# Nanobody changes at the strand face of a DUF5679 protein

The nanobody covered a face of β-strands and adjoining loops on its target, a DUF5679 domain-containing protein from the unclassified Parcubacteria group. This surface combined aromatic and aliphatic side chains with polar and charged ones. All structures and outcomes described here are a model's predictions, plausible but untested by experiment.

Target sequence: MPEIEALCMTCKHDDEAQGKKNMTNVRIEESDGRYSARGDCPDCGSNMFKFMSEGDAKEFAEEAEIEIESGDDE

Starting nanobody: QVQLQESGGGLVQAGGSLRVSCAASGRSVSSLHTAWFRQAPGKEREFLAAMLRGFGPVYGDSVRGRFTISRDYAKNSVDLQLDGLRPEDTAVYYCAATEDDPDSLGDDEFDYWGQGTQVTVSS

A model of the two together, with the target as the first chain:
Amino acid sequence: MPEIEALCMTCKHDDEAQGKKNMTNVRIEESDGRYSARGDCPDCGSNMFKFMSEGDAKEFAEEAEIEIESGDDE
Amino acid sequence: QVQLQESGGGLVQAGGSLRVSCAASGRSVSSLHTAWFRQAPGKEREFLAAMLRGFGPVYGDSVRGRFTISRDYAKNSVDLQLDGLRPEDTAVYYCAATEDDPDSLGDDEFDYWGQGTQVTVSS
């Protein structure tokens, strides 16, 4: 199963400098040649977001068998 | 080169609402990543919400469902609507922005900061 690690803004306050979690329920979005992932923190369910390279985004989407969506801005 | 000015803070009773605004100069809000943070005395600065260029809003878990971030293009501002306010929402609310895609939504990734606006919620 491919993984995307991002900072969970909620968990980063809990102890130590930890807060990096592998997202669940990942969606990949594209806007003007820029890519991102959205997902949920596996520990607390908070929204997580990460900008990605095109290569990493397409590789994840192919391995996870999901479609890349358009970013929803404006 | 980008300047941010917060407004809209004040005193409100518990259960009430406020709208705080972050007016930007130097750049259009459509070309920026803009975020709202808050800090209460004795606490760490807390991420509330961000409006990300090309991708739209992201919310912190503690405020999901109660706060709404939006752009106001006529005012060149990013606003945060604060509903269902509680005494524990009392804090200074800070607007922050950056031009380039940040590596994370941590406060260290944002280049420009406003001076903050005080929100006080009485019981």
């Amino acid at each position: 199963m491919p993984e995307i690690e991002a900072l969970c803004m909620t968990c980063k306050h809990d102890d130590e400098a930890q807060g990096k979690k592998n997202m669940t329920n990942v969606r990949i979005e594209e806007s003007d040649g820029r890519y991102s992932a959205r997902g949920d923190c596996p520990d607390c369910g908070s929204n997580m977001f990460k900008f990605m390279s095109e290569g990493d985004a397409k590789e994840f989407a192919e391995e996870a068998e999901i479609e890349i969506e358009s970013g929803d801005d404006e | 080169q980008v300047q941010l000015q917060e407004s809209g803070g004040g005193l409100v009773q518990a259960g009430g609402s406020l709208r705080v605004s972050c007016a930007a100069s130097g750049r259009s809000v459509s070309s920026l990543h803009t975020a709202w943070f808050r800090q209460a005395p004795g606490k760490e600065r807390e991420f509330l919400a961000a409006m990300l260029r090309g991708f739209g809003p992201v919310y912190g878990d503690s405020v999901r469902g109660r706060f709404t971030i939006s752009r106001d293009y006529a005012k060149n501002s990013v606003d945060l609507q604060l509903d269902g306010l509680r005494p524990e929402d009392t804090a200074v609310y800070y607007c922050a922005a950056t031009e380039d895609d940040p590596d994370s939504l941590g406060d260290d990734e944002f280049d420009y900061w406003g001076q903050g606006t005080q929100v006080t919620v009485s019981s």

Residues are numbered sequentially along each chain, not by an antibody scheme.

## CDR1 and the other binding loops

Changing the binder's histidine 33 to isoleucine in CDR1 and tyrosine 59 to asparagine in CDR2 gave a mutant that ranked far lower than the start. His33 had rested against target Phe51, while Tyr59 had grazed target Asn47. The mutant could not be placed reliably, so neither change could be singled out.

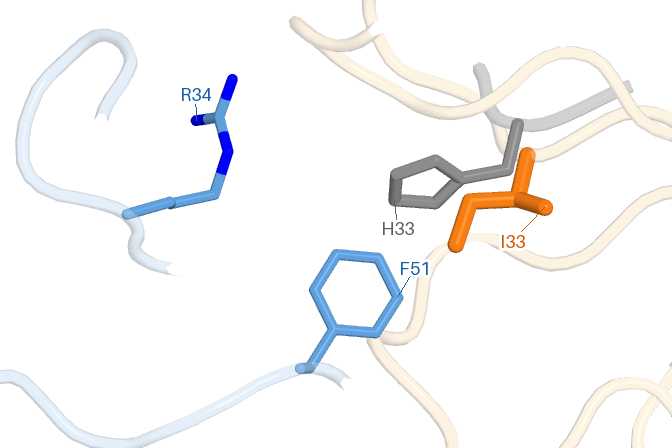
Histidine 33 to isoleucine near target Arg34 and Phe51, with the old side chain gray, the new one orange and target residues blue. Only one of the repeated predictions is pictured each time, with dashes for its possible hydrogen bonds; a bond that most other predictions lack is treated as absent in the text.

Arginine 53 to asparagine in CDR2, with glycine 106 to glutamine in CDR3, left predicted affinity about the same. Asn53 kept the backbone hydrogen bond to target Arg34 and removed a positive charge beside it. Gln106 lay against target Leu7, Met9 and Lys12, where glycine had made little contact, but framework Glu44 lost its hydrogen bond to target His13.

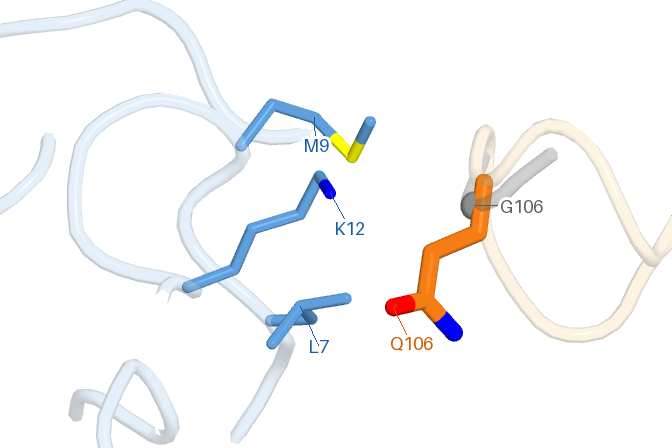
Glycine 106 to glutamine, with target Leu7, Met9 and Lys12.

Histidine 33 to tyrosine and arginine 53 to glutamine were together predicted to impair binding severely. The original residues had met target Phe51 and Arg34, respectively; the mutant had no dependable placement. Since position 53 had tolerated asparagine, losing His33 was the likelier cause.

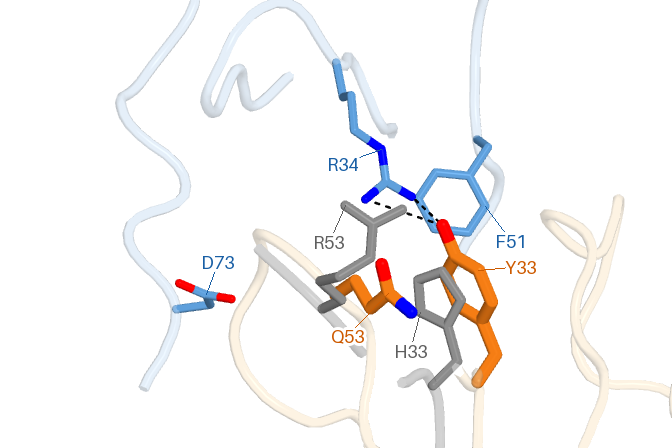
Histidine 33 to tyrosine and arginine 53 to glutamine, with target Arg34, Phe51 and Asp73.

The mutant combining phenylalanine 55 to valine in CDR2 with glycine 106 to asparagine ranked far lower, leaving the start as the current lead. Phe55 had spread across target Glu29 to Ser31, Arg34 to Ser36, Phe49 and Phe51. Valine was probably too small for this site, although the new geometry was uncertain.

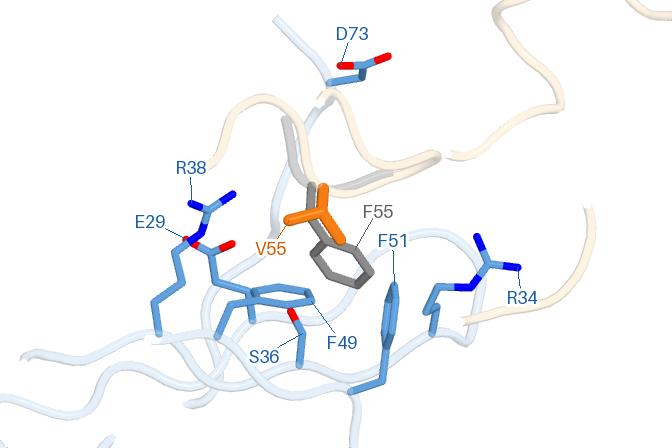
Phenylalanine 55 to valine, with target Arg34, Ser36, Phe49 and Phe51.

## CDR2 and CDR3 on the strand face

Leucine 52 to phenylalanine in CDR2, with serine 104 to tryptophan in CDR3, increased predicted affinity, and this mutant became the current lead. Leu52 had contacted target Phe49, whereas Phe52 also reached Met9 and Phe51. Trp104 extended serine's contact with target Leu7 to Glu5, Ala6 and Lys20. The added burial plausibly outweighed hydrogen bonds lost elsewhere, though neither ring was tested alone.

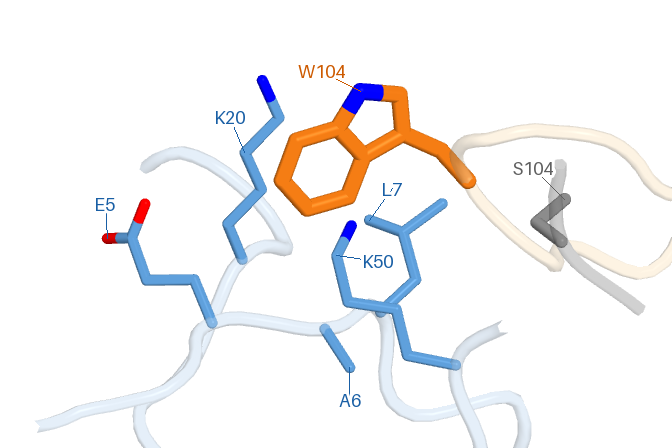
Serine 104 to tryptophan, with target Glu5, Ala6, Leu7, Lys20 and Lys50.

The ranking was essentially unchanged by arginine 53 to glycine with leucine 105 to threonine in CDR3. Gly53 gave up the contacts with target Arg34, and Thr105 lost leucine's packing against target Phe49 and Phe51. Reduced charge repulsion and new contacts, such as binder Trp104 with target Lys50, may have compensated. Neither change was kept.

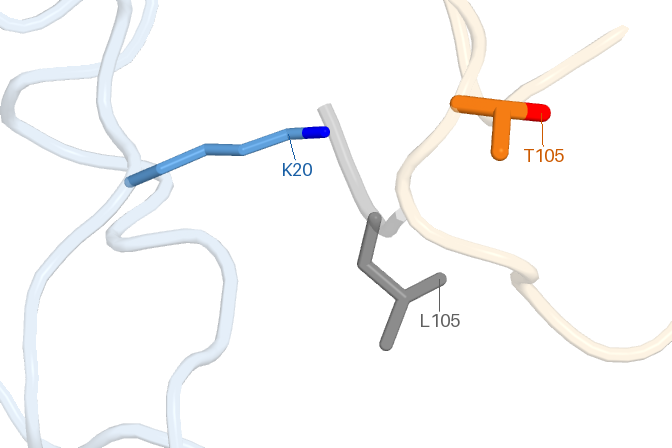
Leucine 105 to threonine near target Lys20, with the old binder laid onto the new pose.

Phenylalanine 52 to tryptophan with tyrosine 59 to leucine was inferior by the score. Trp52 retained target Met9 and Phe49 but lost Phe51, while Leu59 preserved the backbone hydrogen bonds that Tyr59 now made with target Asn47. This suggested a poorer fit for the larger ring, without excluding a cost at position 59.

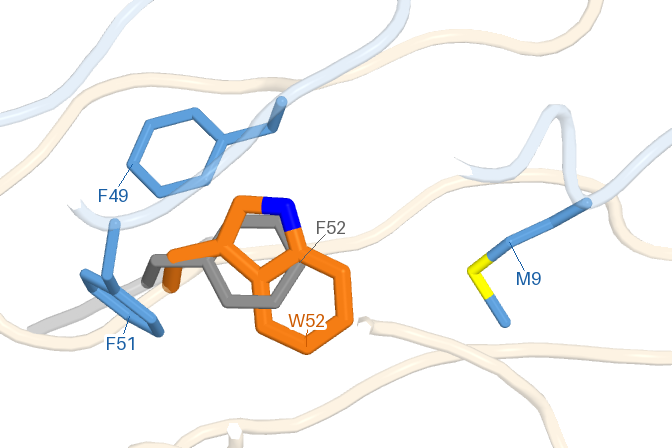
Phenylalanine 52 to tryptophan, with target Met9, Phe49 and Phe51.

Changing arginine 53 to glycine and phenylalanine 55 to histidine decreased predicted affinity. Gly53 made no stable contact. His55 formed a hydrogen bond to target Ser36 but no longer reached Glu29, Glu30, Tyr35 or Gly71. As Gly53 had been tolerated before, the smaller, more polar ring seemed the likelier cause.

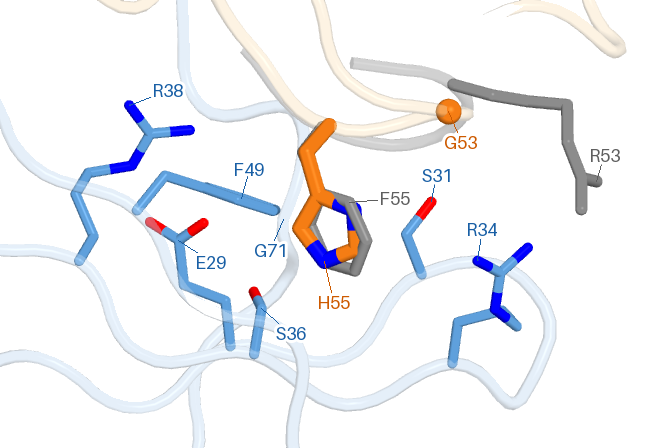
Phenylalanine 55 to histidine and arginine 53 to glycine, with target Ser31, Arg34, Ser36 and Phe49.

With phenylalanine 55 to asparagine and tyrosine 59 to glutamine, the nanobody ranked far lower. Amides replaced both the ring beside target Phe49 and the residue paired with target Asn47. No trustworthy complex emerged, so lost nonpolar packing was only a possible explanation.

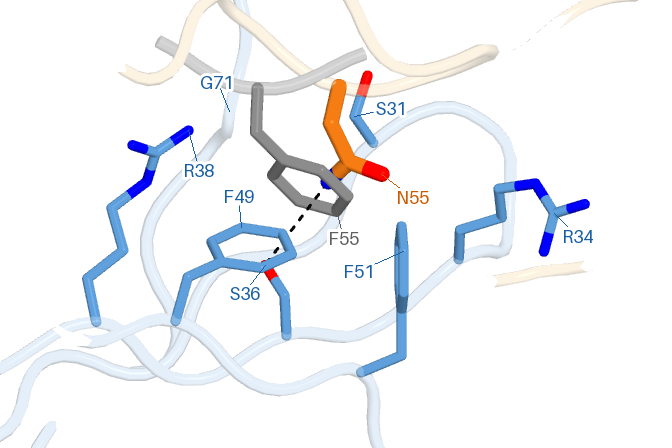
Phenylalanine 55 to asparagine, with target Ser31, Arg34, Ser36 and Phe49.

Phenylalanine 55 to lysine, paired with tyrosine 59 to leucine, was predicted to impair binding greatly. The new contacts could not be established. Leu59 had previously maintained the bonds to target Asn47, whereas lysine would put a flexible, positive chain beside target Arg34, probably a poor substitute for a flat ring.

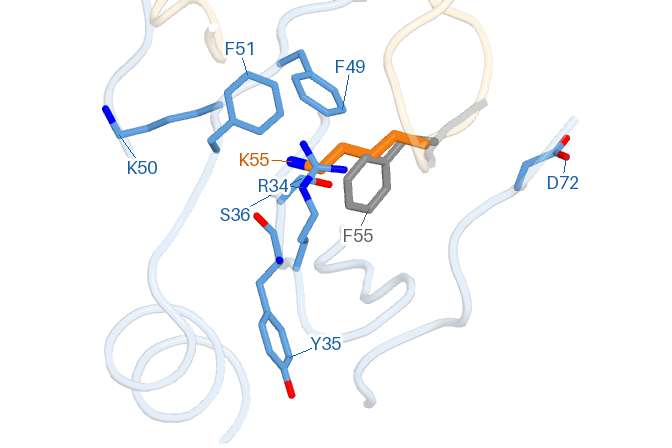
Phenylalanine 55 to lysine, laid onto the earlier design's pose, with target Arg34, Tyr35, Phe49 and Phe51.

In CDR3, aspartate 101 to tyrosine and leucine 105 to histidine sharply decreased predicted affinity. Tyr101 still touched target Arg34 and Phe51 but could not reproduce aspartate's salt bridge to Arg34. His105 kept leucine's contacts, adding target Met9 and a hydrogen bond to the Phe49 backbone. The lost charge pair, a polar ring on a hydrophobic patch, or both could have been responsible.

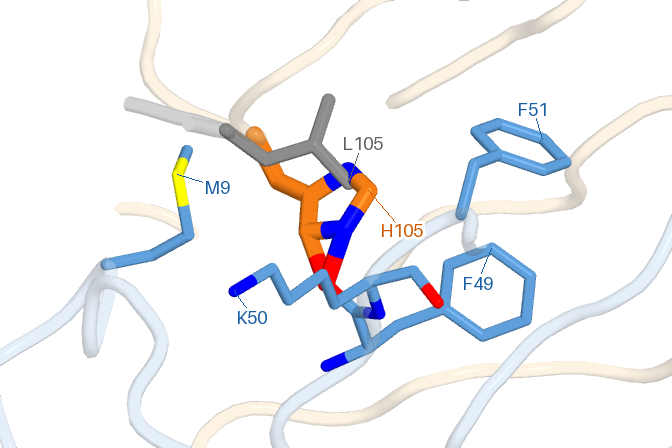
Leucine 105 to histidine, with target Met9, Phe49, Lys50 and Phe51.

Phenylalanine 55 to histidine with tryptophan 104 to serine was far inferior by the score. The reversion removed the ring that had covered target Glu5 to Leu7 and Lys20, perhaps compounding the reduced packing seen earlier with His55. The mutant's position on the target was unresolved.

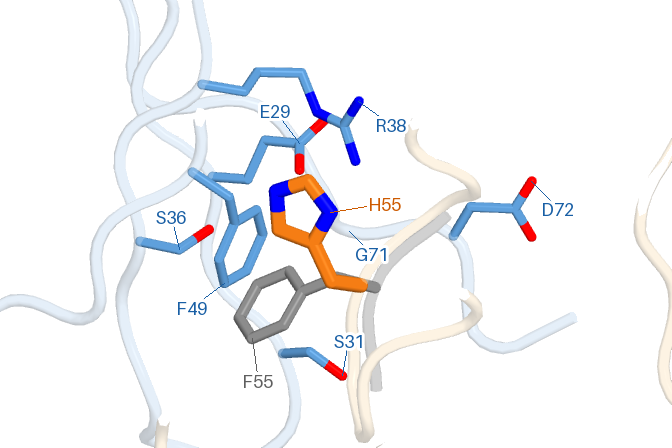
Phenylalanine 55 to histidine, laid onto the earlier design's pose, with target Glu29, Ser31, Ser36 and Phe49.

Valine 58 to asparagine in CDR2 and leucine 105 to isoleucine were predicted to improve binding, and both entered the current lead. Asn58, like valine, lay against target Asn47 and Phe49. Ile105 kept target Phe49 and Phe51 and added Met9, while binder Trp104 gained target Lys50. Isoleucine's branching may have suited the patch, but its contribution was not isolated.

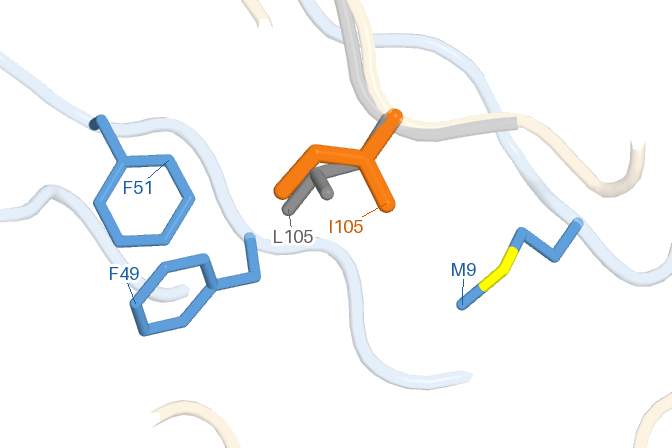
Leucine 105 to isoleucine, with target Met9, Phe49 and Phe51.

## The CDR2 turn and its surroundings

A mutant carrying phenylalanine 52 to valine and phenylalanine 55 to histidine ranked far lower than the current lead. Both original rings had contacted target Phe49, and Phe52 had also met Phe51. Smaller replacements probably left this surface poorly covered, though no reliable model showed it.

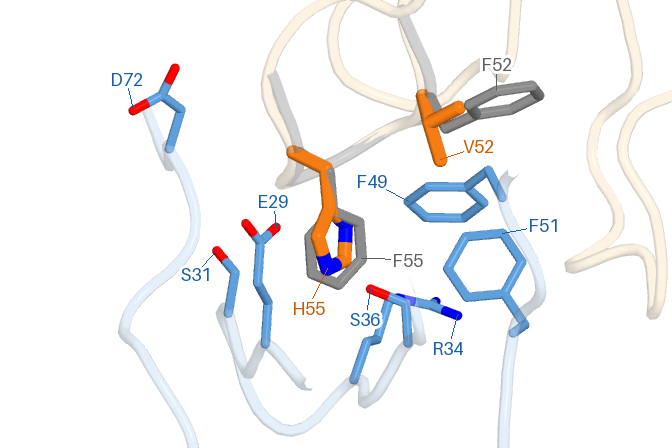
Phenylalanine 55 to histidine and phenylalanine 52 to valine, with target Arg34, Ser36, Phe49 and Phe51.

Glycine 54 to isoleucine with proline 57 to glutamine, both in CDR2, caused a large decrease in predicted affinity. The Gly54 backbone had bonded to target Ser31 and Asp72, and that of Pro57 to target Arg38. Glycine permits unusual backbone angles and proline restricts them, so the turn may have lost its shape; the mutant's placement was too uncertain to tell.

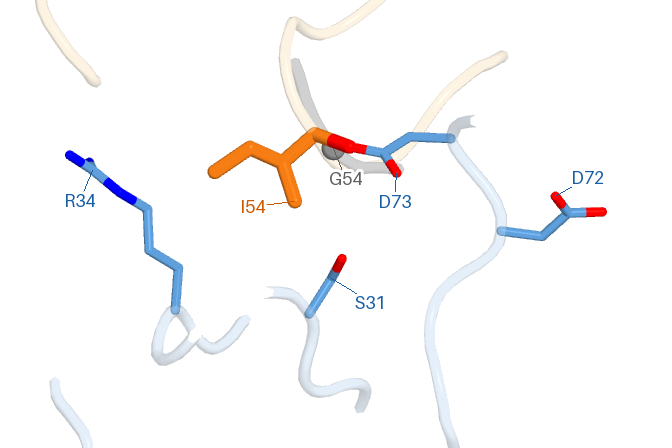
Glycine 54 to isoleucine, with target Ser31, Arg34, Asp72 and Asp73.

With glycine 56 to histidine in CDR2 and aspartate 107 to lysine in CDR3, the mutant ranked higher and became the current lead. His56 exchanged glycine's backbone hydrogen bond to target Arg38 for one to Glu29, and nestled against target Glu29, Gly71 and Asp72. Lys107 only brushed target Met9 and lost aspartate's salt bridge to target Lys12, which paired with framework Glu44 instead. Either rearrangement could have contributed.

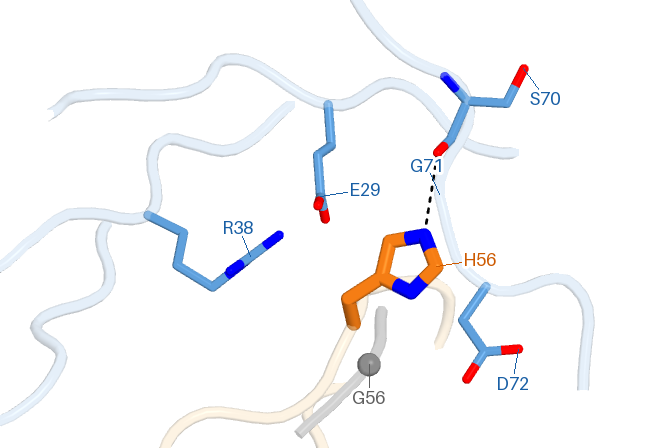
Glycine 56 to histidine, with target Glu29, Arg38, Gly71 and Asp72.

Phenylalanine 52 to methionine with aspartate 101 to asparagine was predicted to impair binding. Met52 kept contact with target Phe49 and Phe51. Neutral Asn101 stayed against target Phe51 but lost the salt bridge to Arg34, a plausible cause, although the missing ring at position 52 might also have mattered.

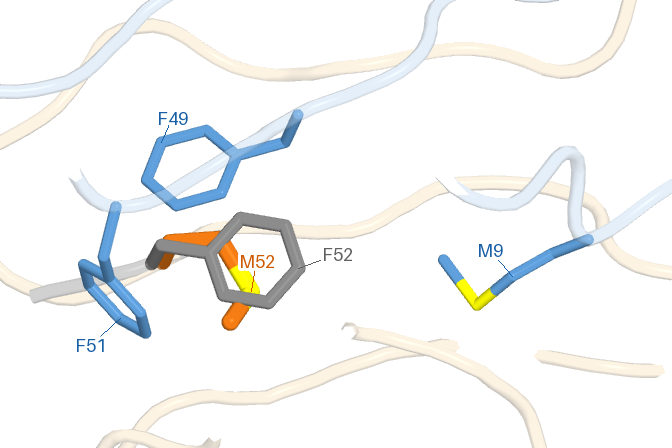
Phenylalanine 52 to methionine, with target Met9, Phe49 and Phe51.

## The whole interface

The best design carried leucine 52 to phenylalanine, glycine 56 to histidine, valine 58 to asparagine, serine 104 to tryptophan, leucine 105 to isoleucine and aspartate 107 to lysine. It ranked far higher than the start, and its interface was predicted with confidence.

Final nanobody: QVQLQESGGGLVQAGGSLRVSCAASGRSVSSLHTAWFRQAPGKEREFLAAMFRGFHPNYGDSVRGRFTISRDYAKNSVDLQLDGLRPEDTAVYYCAATEDDPDWIGKDEFDYWGQGTQVTVSS

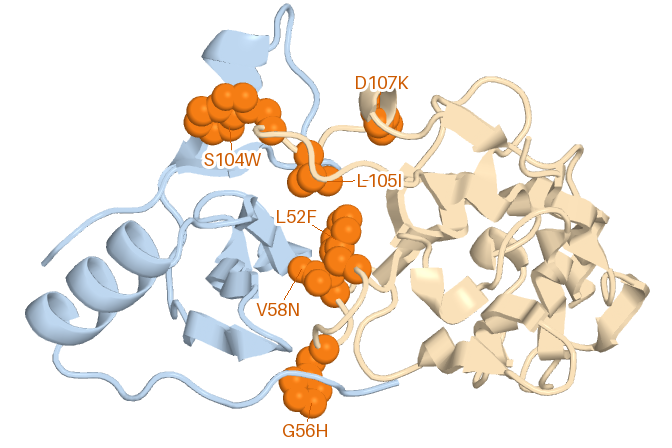
The final complex, with the target pale blue, the binder pale orange and side chains that differ from the start as orange spheres.

The predictions favored a binder that covered target Met9, Phe49 and Phe51 with well-fitted nonpolar groups: phenylalanines at 52 and 55 and isoleucine at 105. Around this core they favored a large ring at 104 over target Leu7, histidine at 56 beside target Glu29, and a negative charge at 101 facing target Arg34. Binder position 53 appeared permissive, and 58 accepted a polar side chain.

Because changes came in pairs, these preferences remained inferences. The clearest thing to avoid was replacing binder Phe55, since every mutant with a smaller, polar or charged residue there ranked lower. The predictions also argued against replacing binder His33 or Phe52, neutralizing Asp101, or altering Gly54 and Pro57 together.